# Side-chain changes at the interface of an antibody Fv with a VOC family protein

Target, a VOC family protein from Pseudomonadota: MRSQDGQAPRWMYYIGVEDIDAAMEKIKAGGGQVLNGPHQIPGGEYSLHARDPQGAAFGLVGPRIAQR

Starting Fv: VH: EVQLVQSGAEVKKPGASVKVSCKASGYTFTRSGIYWVRQAPGQGLEWIGEIFPRSGRTNFNEKFKSRATLTVDTSTSTAYLELSSLRSEDTAVYYCARNNGDNYWGQGTLVTVSS VL: DIQMTQSPSSLSASVGDRVTITCKASQNIDYALAWFQQKPGKAPKGLIYSADYLESGVPSRFSGSGSGTDFTLTISSLQPEDFATYYCQQNDIYTATFGQGTKVEIK

A model of the two together, with the target as the first chain:
Amino acid sequence: MRSQDGQAPRWMYYIGVEDIDAAMEKIKAGGGQVLNGPHQIPGGEYSLHARDPQGAAFGLVGPRIAQR
Amino acid sequence: EVQLVQSGAEVKKPGASVKVSCKASGYTFTRSGIYWVRQAPGQGLEWIGEIFPRSGRTNFNEKFKSRATLTVDTSTSTAYLELSSLRSEDTAVYYCARNNGDNYWGQGTLVTVSS
Amino acid sequence: DIQMTQSPSSLSASVGDRVTITCKASQNIDYALAWFQQKPGKAPKGLIYSADYLESGVPSRFSGSGSGTDFTLTISSLQPEDFATYYCQQNDIYTATFGQGTKVEIK
């Protein structure tokens, strides 16, 4: 098992969220940086890659709440 | 208001080192990374590296990895770039910026390396 | 090392023209591409992140597109204040690399 939080060179932990855009705004407000995404992935949900304020990498996956 | 204020211009001889400061104000210093970019006269932008103040984590452009040191002093909310073994091609304006996409940049520091 | 190549190196256009600048990455970078504007004597200004997301306060005439290795910055109707040099930047988790720049001159 390679779940040692970013220890594997090519793997990134993804966290499921209920609203990808709201989660992106929380990342930015908290001092994180979104480097890739949100963009749609196979299956219709969205993913993004980000760094927290300490520089640790992570990903999010979840739906986009419908636009007006 | 977020501000990044850099130290003044420097003139150095080849082989010396330079240390440029970047003092942050208007936000919690430990909540954003700082990155450094330089621009030689008439040339394009060149990313040097970045530092995350809380963790001390750094990432570098391979070109600079052996000569550049990034540090922070959280008690003064200041980031530092030190570049050693200077050569004439290191003559450039050096910028610091927050790395969370909100377009706060220092004013730039001209470093001139001449014999 | 990822190399970023912009085209053209420079261009001249009139106010109101549609301007297109391209950027090619030496390997797949998904959407991890930003665009910057720089006016002479000034610090750069970020315009676009994640290939097609506008930074706050950037006019809507700027747009980005592309993924993988081929990316485009478009200015839909060039304004006098858009005279500047434009840089793309790959910005993945661990490194960043700028393209060589494209100078946009107003006729």
């Amino acid at each position: 098992m390679r779940s040692q939080d970013g220890q594997a060179p090519r793997w990134m932990y993804y966290i499921g969220v209920e609203d990808i855009d709201a989660a992106m705004e929380k990342i930015k407000a908290g001092g994180g940086q979104v480097l890739n995404g949100p963009h749609q992935i196979p299956g219709g949900e969205y993913s993004l890659h980000a760094r927290d304020p300490q520089g640790a990498a992570f990903g999010l996956v979840g739906p986009r709440i419908a636009q007006r | 208001e977020v501000q990044l204020v850099q130290s003044g211009a420097e003139v150095k001889k080849p082989g010396a080192s330079v240390k440029v400061s970047c003092k942050a104000s208007g936000y919690t210093f430990t909540r954003s990374g700082i990155y450094w970019v330089r621009q030689a006269p008439g040339q394009g932008l060149e990313w040097i590296g970045e530092i995350f103040p809380r963790s001390g984590r750094t990432n570098f452009n391979e070109k600079f990895k052996s000569r550049a040191t990034l540090t922070v002093d959280t008690s003064t909310s200041t980031a530092y770039l030190e570049l050693s073994s200077l050569r004439s091609e290191d003559t450039a304006v050096y910028y610091c910026a927050r790395n969370n996409g909100d377009n706060y940049w220092g004013q730039g520091t001209l470093v001139t390396v001449s014999s | 090392d990822i190399q970023m190549t912009q085209s053209p190196s420079s261009l001249s256009a009139s106010v109101g023209d549609r301007v297109t600048i391209t950027c090619k990455a030496s390997q797949n970078i998904d959407y991890a591409l930003a665009w910057f504007q720089q006016k002479p004597g000034k610090a750069p200004k970020g315009l676009i992140y994640s290939a097609d997301y506008l930074e706050s306060g950037v006019p809507s005439r700027f747009s980005g597109s592309g993924s993988g290795t081929d990316f485009t910055l478009t200015i839909s109707s060039l304004q006098p204040e858009d005279f500047a040099t434009y840089y793309c930047q790959q910005n993945d988790i661990y490194t960043a690399t700028f393209g060589q720049g494209t100078k946009v001159e107003i006729k």

Residues are numbered sequentially along each chain; those prefixed VH or VL belong to the antibody, and all others to the target. The site spanned target strands carrying Q33–N36, H39, H49–R51 and A57, with adjoining loops and the helical residue K28. VH lay against Q33 and R51–G55, while VL covered N36–H39 and reached M12. All structures and binding outcomes were computed, not measured in the laboratory.

## CDR-L3 and the heavy-chain loops

Design 1 combined VH S32R and VL I93L. The CDR-H1 serine grazed target G31, while the CDR-L3 isoleucine rested on M12 and A57. One would expect this variant to bind more tightly than the starting Fv, and it became the parent sequence. The arginine lay against G31. The leucine kept the backbone hydrogen bond to R51 and contacted L35, H49, A50, R51 and A57, perhaps because branching farther from the backbone suited this partly hydrophobic surface.

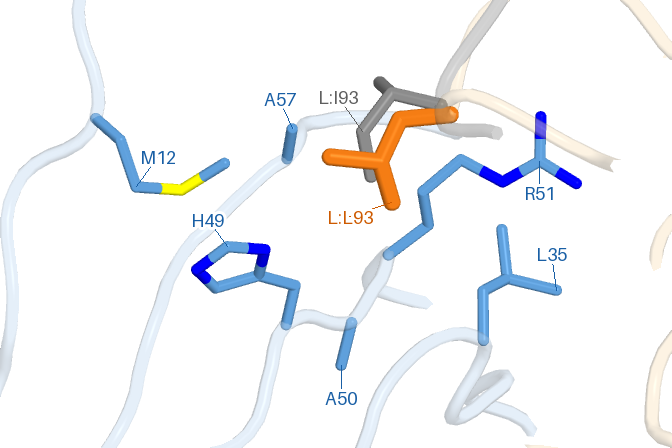
VL I93L beside target M12, L35, H49, R51 and A57, with the old side chain gray, the new one orange and target residues blue. The close-ups each come from a single predicted structure, whose polar contacts are dashed; only those that persist from model to model count as bonds in the text.

Design 2 carried VH S55Y and VH R57H in CDR-H2, where both original residues hydrogen-bonded to the Q54 backbone. In the model, it seemed to bind less strongly than the parent sequence. The tyrosine still touched Q54 and the histidine only brushed it. Neither ring reproduced the hydrogen bonds, a likely reason for the decline.

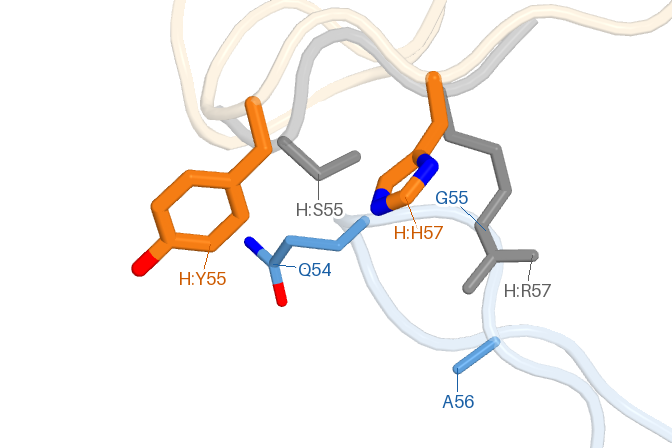
VH R57H and VH S55Y near target Q54, G55 and A56.

## CDR-L1 and the surrounding loops

Design 3 introduced VH R31I, VH N100S, VL Y31G and VL A32Y. Both VH residues skimmed the target around G31; the VL tyrosine lay on H39 and the alanine on N36. Predicted affinity rose, and all four changes entered the parent sequence. VH contacts at these positions stayed light. VL Y32 covered L35, N36 and H49 and hydrogen-bonded to H49, plausibly outweighing the packing surrendered at H39.

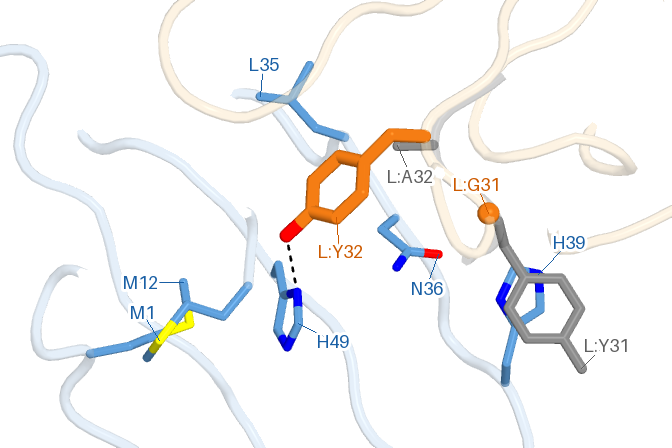
VL A32Y and VL Y31G near target L35, N36, H39 and H49.

Design 4 changed VL alone, with Y32Q, Y49M, D52L and T95D. Beyond the VL Y32 contacts, framework VL Y49 hydrogen-bonded to K28 and VL D52 to H39; VL T95 had no lasting partner. Swapped into the parent sequence, these changes impaired predicted binding. The glutamine retained only N36, the methionine touched K28 and V34, and the leucine and aspartate made no stable contact. Losing hydrogen bonds to H49, K28 and H39 probably contributed.

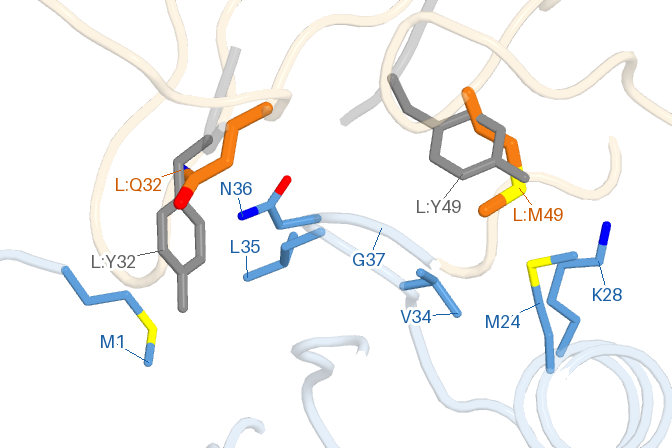
VL Y32Q and VL Y49M near target K28, V34, L35 and N36.

Design 5 comprised VH R54N, VH S55Y, VL Y32F and VL L93D. The VH pair had engaged P53 and Q54, and the VL pair the surface around L35. By prediction, this mutant should bind far less avidly than the parent sequence. It could not be placed reliably, leaving its contacts unknown. A carboxylate beside M12 and L35 may have been costly, as may removal of the VL Y32 hydroxyl.

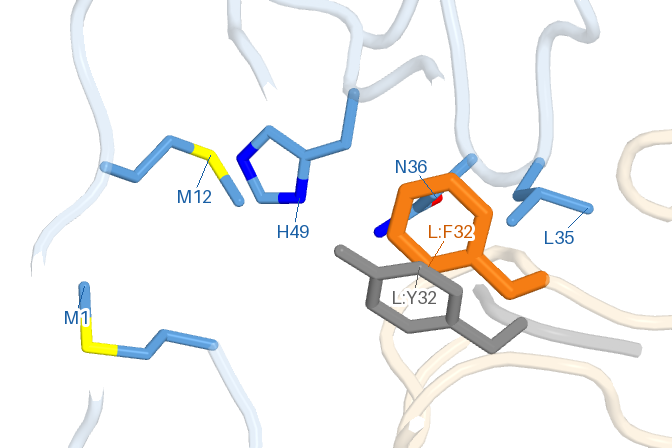
VL Y32F laid onto the parent pose, near target M12, L35, N36 and H49.

Design 6 contained VH E50W, VH R54F, VL Q27H and VL Y94W. These replaced, respectively, a salt-bridge partner of R51, a residue lying on P53 and Q54, one without a regular contact, and one resting on R10. Modelled binding was far worse than that of the parent sequence. No dependable pose emerged, but tryptophan cannot pair with the charge of R51, offering one explanation.

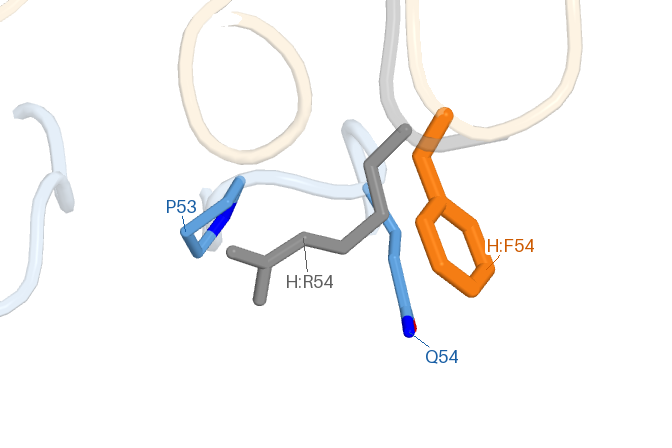
VH R54F laid onto the parent pose, beside target P53 and Q54.

Design 7 brought together VH T30Y, VL G31Y, VL Y32N and VL Y94Q. The threonine grazed P53 and the glycine L35, N36 and H39, while the tyrosines engaged the L35/H49 surface and R10. One would expect this variant to bind much more weakly than the parent sequence. VL Y31 regained H39 and VL N32 hydrogen-bonded to N36, but aromatic packing on L35, H49 and R10 vanished, probably the larger effect. VH Y30 still only grazed P53.

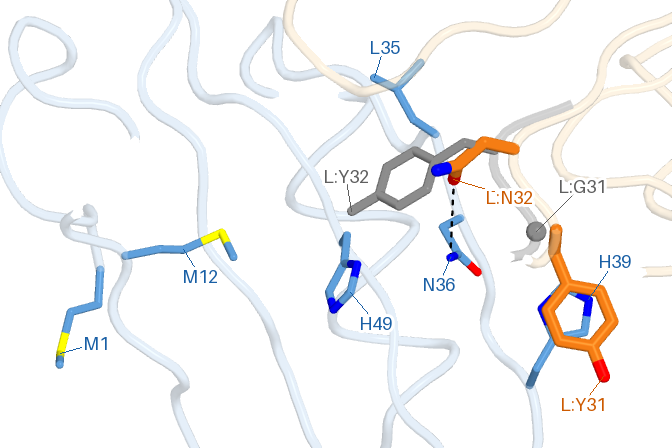
VL Y32N and VL G31Y near target L35, N36, H39 and H49.

## CDR-L2 and the G37–H39 segment

Design 8 paired VL G31W with VL Y53E. The glycine made only glancing contacts, whereas the CDR-L2 tyrosine covered G37 and P38 and hydrogen-bonded to the P38 backbone and R64. Computed binding appeared much weaker than for the parent sequence. The tryptophan reached H39, but the glutamate scarcely touched G37 and P38 and formed no salt bridge with R64. VL S50 also lost contacts, suggesting that the loop's fit had loosened.

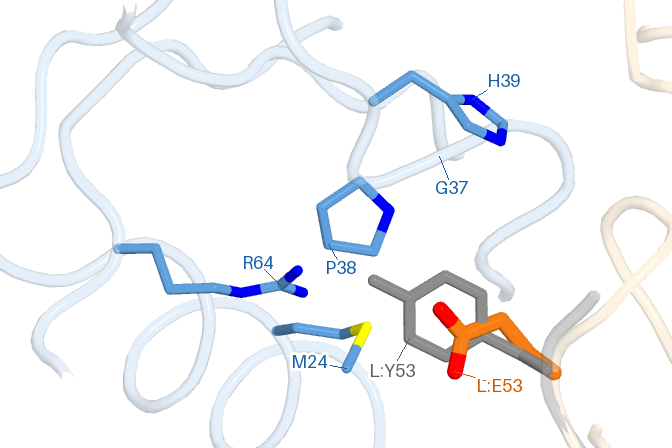
VL Y53E near target G37, P38, H39 and R64.

Design 9 carried VH R54L, VH N99T, VL Y49F and VL Y53D. The original residues engaged, in order, P53 and Q54, Q33, K28 and V34, and G37, P38 and R64. Predicted affinity fell steeply. The leucine preserved its contacts, the threonine kept only a backbone bond to Q33, and the phenylalanine lost the K28 hydrogen bond. Like glutamate, aspartate barely reached G37 and P38, suggesting that this glycine–proline surface suited a flat ring better than an acid.

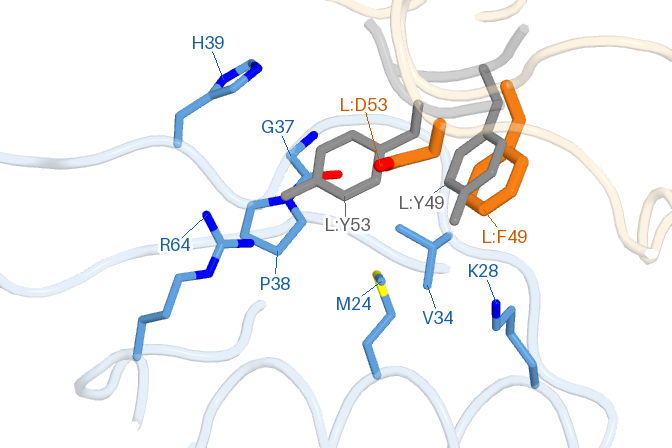
VL Y53D and VL Y49F near target K28, V34, G37, P38 and R64.

## The CDR3 loops and their neighbors

Design 10 combined VH N99L with VL D30S, N91R and D92N. The CDR-H3 asparagine hydrogen-bonded to Q33, VL D30 and VL N91 brushed N36 and L35 respectively, and VL D92 formed a salt bridge with R2. Introduced together, the changes boosted predicted binding and were retained in the parent sequence. The serine hydrogen-bonded to N36, the arginine lay on L35, and the leucine kept the backbone bond to Q33. VH I31 also settled onto G31 and P53. These gains apparently outweighed losing the salt bridge and the side-chain bond to Q33.

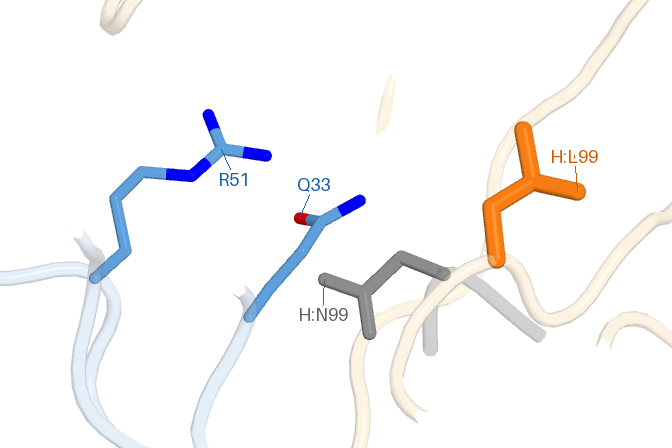
VH N99L near target Q33 and R51.

Design 11 contained VH S100I and VL Q27K, D52E and N92T. The serine lay on Q33, the glutamine had no stable partner, the aspartate hydrogen-bonded to H39, and the asparagine skimmed L35 and R51. According to the model, this mutant should bind much less avidly than the parent sequence. The isoleucine still met Q33, and the lysine and threonine added little. The glutamate lost H39, suggesting that length mattered as well as charge. Backbone bonds from VH L99 to Q33 and VL S50 to H39 also disappeared.

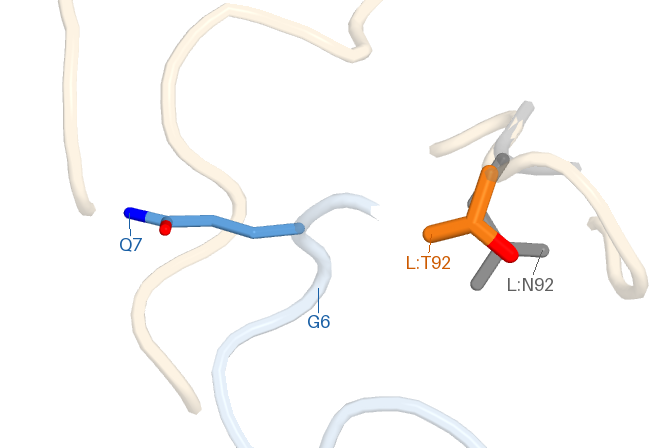
VL N92T near target G6 and Q7.

Design 12 carried VH R32K and VH S55Q, replacing residues that hydrogen-bonded to the backbones of K28 and Q54, respectively. Computed binding was worse than that of the parent sequence. The lysine still lay on G31 and the glutamine grazed Q54, but both bonds were gone. The arginine's guanidinium and the short serine probably met these backbone groups with better geometry.

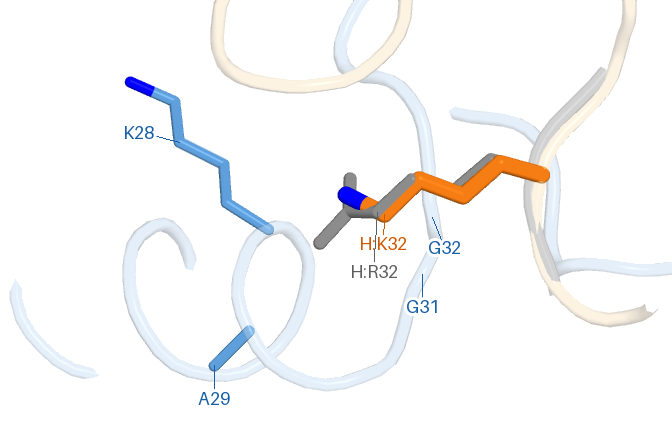
VH R32K near target K28, A29, G31 and G32.

## CDR-L2, CDR-L3 and the flanking contacts

Design 13 paired VL S50P with VL Y94E. The serine hydrogen-bonded to the N36 and G37 backbone and, through its own backbone, to H39; the tyrosine rested on R10. One would expect this variant to bind far more weakly than the parent sequence. Its pose was too uncertain to interpret. Proline lacks both a hydroxyl and a backbone NH, so it may have dismantled the serine's network.

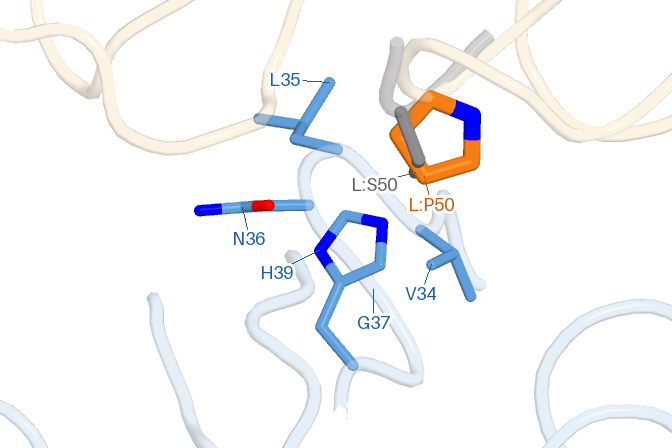
VL S50P laid onto the parent pose, near target L35, N36, G37 and H39.

Design 14 restored starting residues through VH R32S, VL G31Y and VL L93I, and added VH S100Y. The outgoing residues had engaged, in order, K28 and G31, the edge of N36 and H39, the M12/L35 surface, and Q33. It seemed, in the model, to bind much less strongly than the parent sequence. The tyrosines found partners, N36 and H39 for VL and Q33 for VH. However, the K28 backbone bond was lost and the isoleucine traded M12 and L35 for A8 and P9, probably weakening the fit.

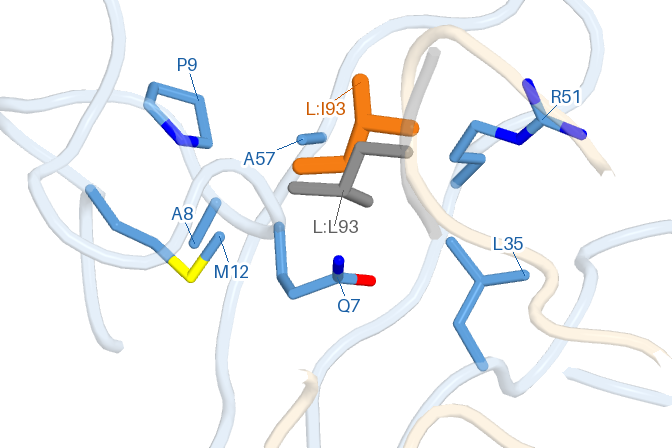
VL L93I near target A8, P9, M12, L35, R51 and A57.

Design 15 combined VH S100N and VL L93K. The serine lay on Q33, and the leucine against M12, L35, R51 and A57. Predicted affinity dropped sharply. The pose shifted, with the asparagine only grazing G32 and Q33. The lysine kept A57 and the backbone bond to R51 but left M12 and L35, consistent with a charged group being ill suited to that patch.

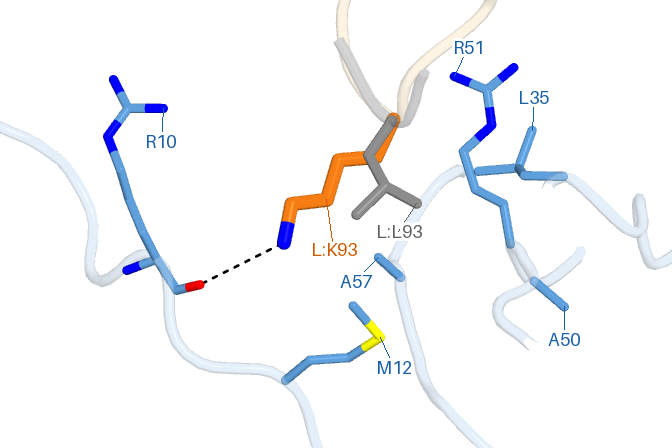
VL L93K near target R10, M12, L35, R51 and A57.

## The interface as a whole

Design 10 was the best overall, with a confidently modelled interface and predicted binding far better than that of the starting Fv.

Its sequence: VH: EVQLVQSGAEVKKPGASVKVSCKASGYTFTIRGIYWVRQAPGQGLEWIGEIFPRSGRTNFNEKFKSRATLTVDTSTSTAYLELSSLRSEDTAVYYCARLSGDNYWGQGTLVTVSS VL: DIQMTQSPSSLSASVGDRVTITCKASQNISGYLAWFQQKPGKAPKGLIYSADYLESGVPSRFSGSGSGTDFTLTISSLQPEDFATYYCQQRNLYTATFGQGTKVEIK

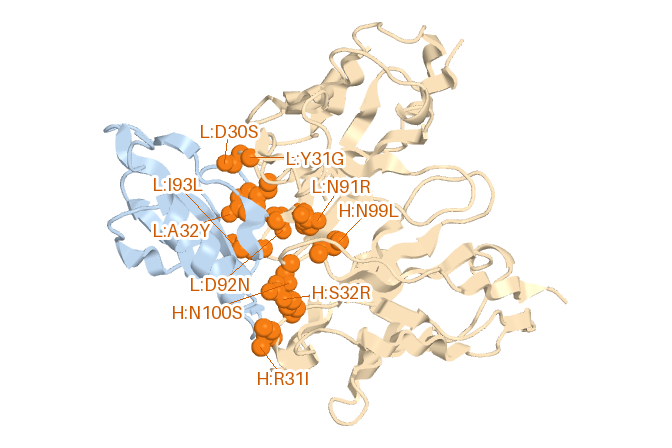
The whole complex, with the target pale blue, the Fv pale orange and side chains differing from the start as orange spheres.

Because changes always came in groups, individual preferences remained inferences. The predictions favored leucine at VL 93 against M12, L35 and A57, and tyrosine at VL 32 against L35 and H49, with glycine beside it at VL 31. Along the K28–H39 stretch, they favored tyrosines at VL 49 and 53, serine at VL 50 and aspartate at VL 52, combining flat packing with hydrogen bonds. VL Y94 supplied a ring against R10.

In VH, the predictions favored an acid at position 50 facing R51, arginines at 32 and 57 and serine at 55 to meet the target backbone, and a small residue at 100 beside Q33. They disfavored designs with a charge at VL 93, an acid at VL 53, proline at VL 50 or a non-aromatic polar residue at VL 32. Even lysine for arginine, or glutamate for aspartate, forfeited a modelled hydrogen bond.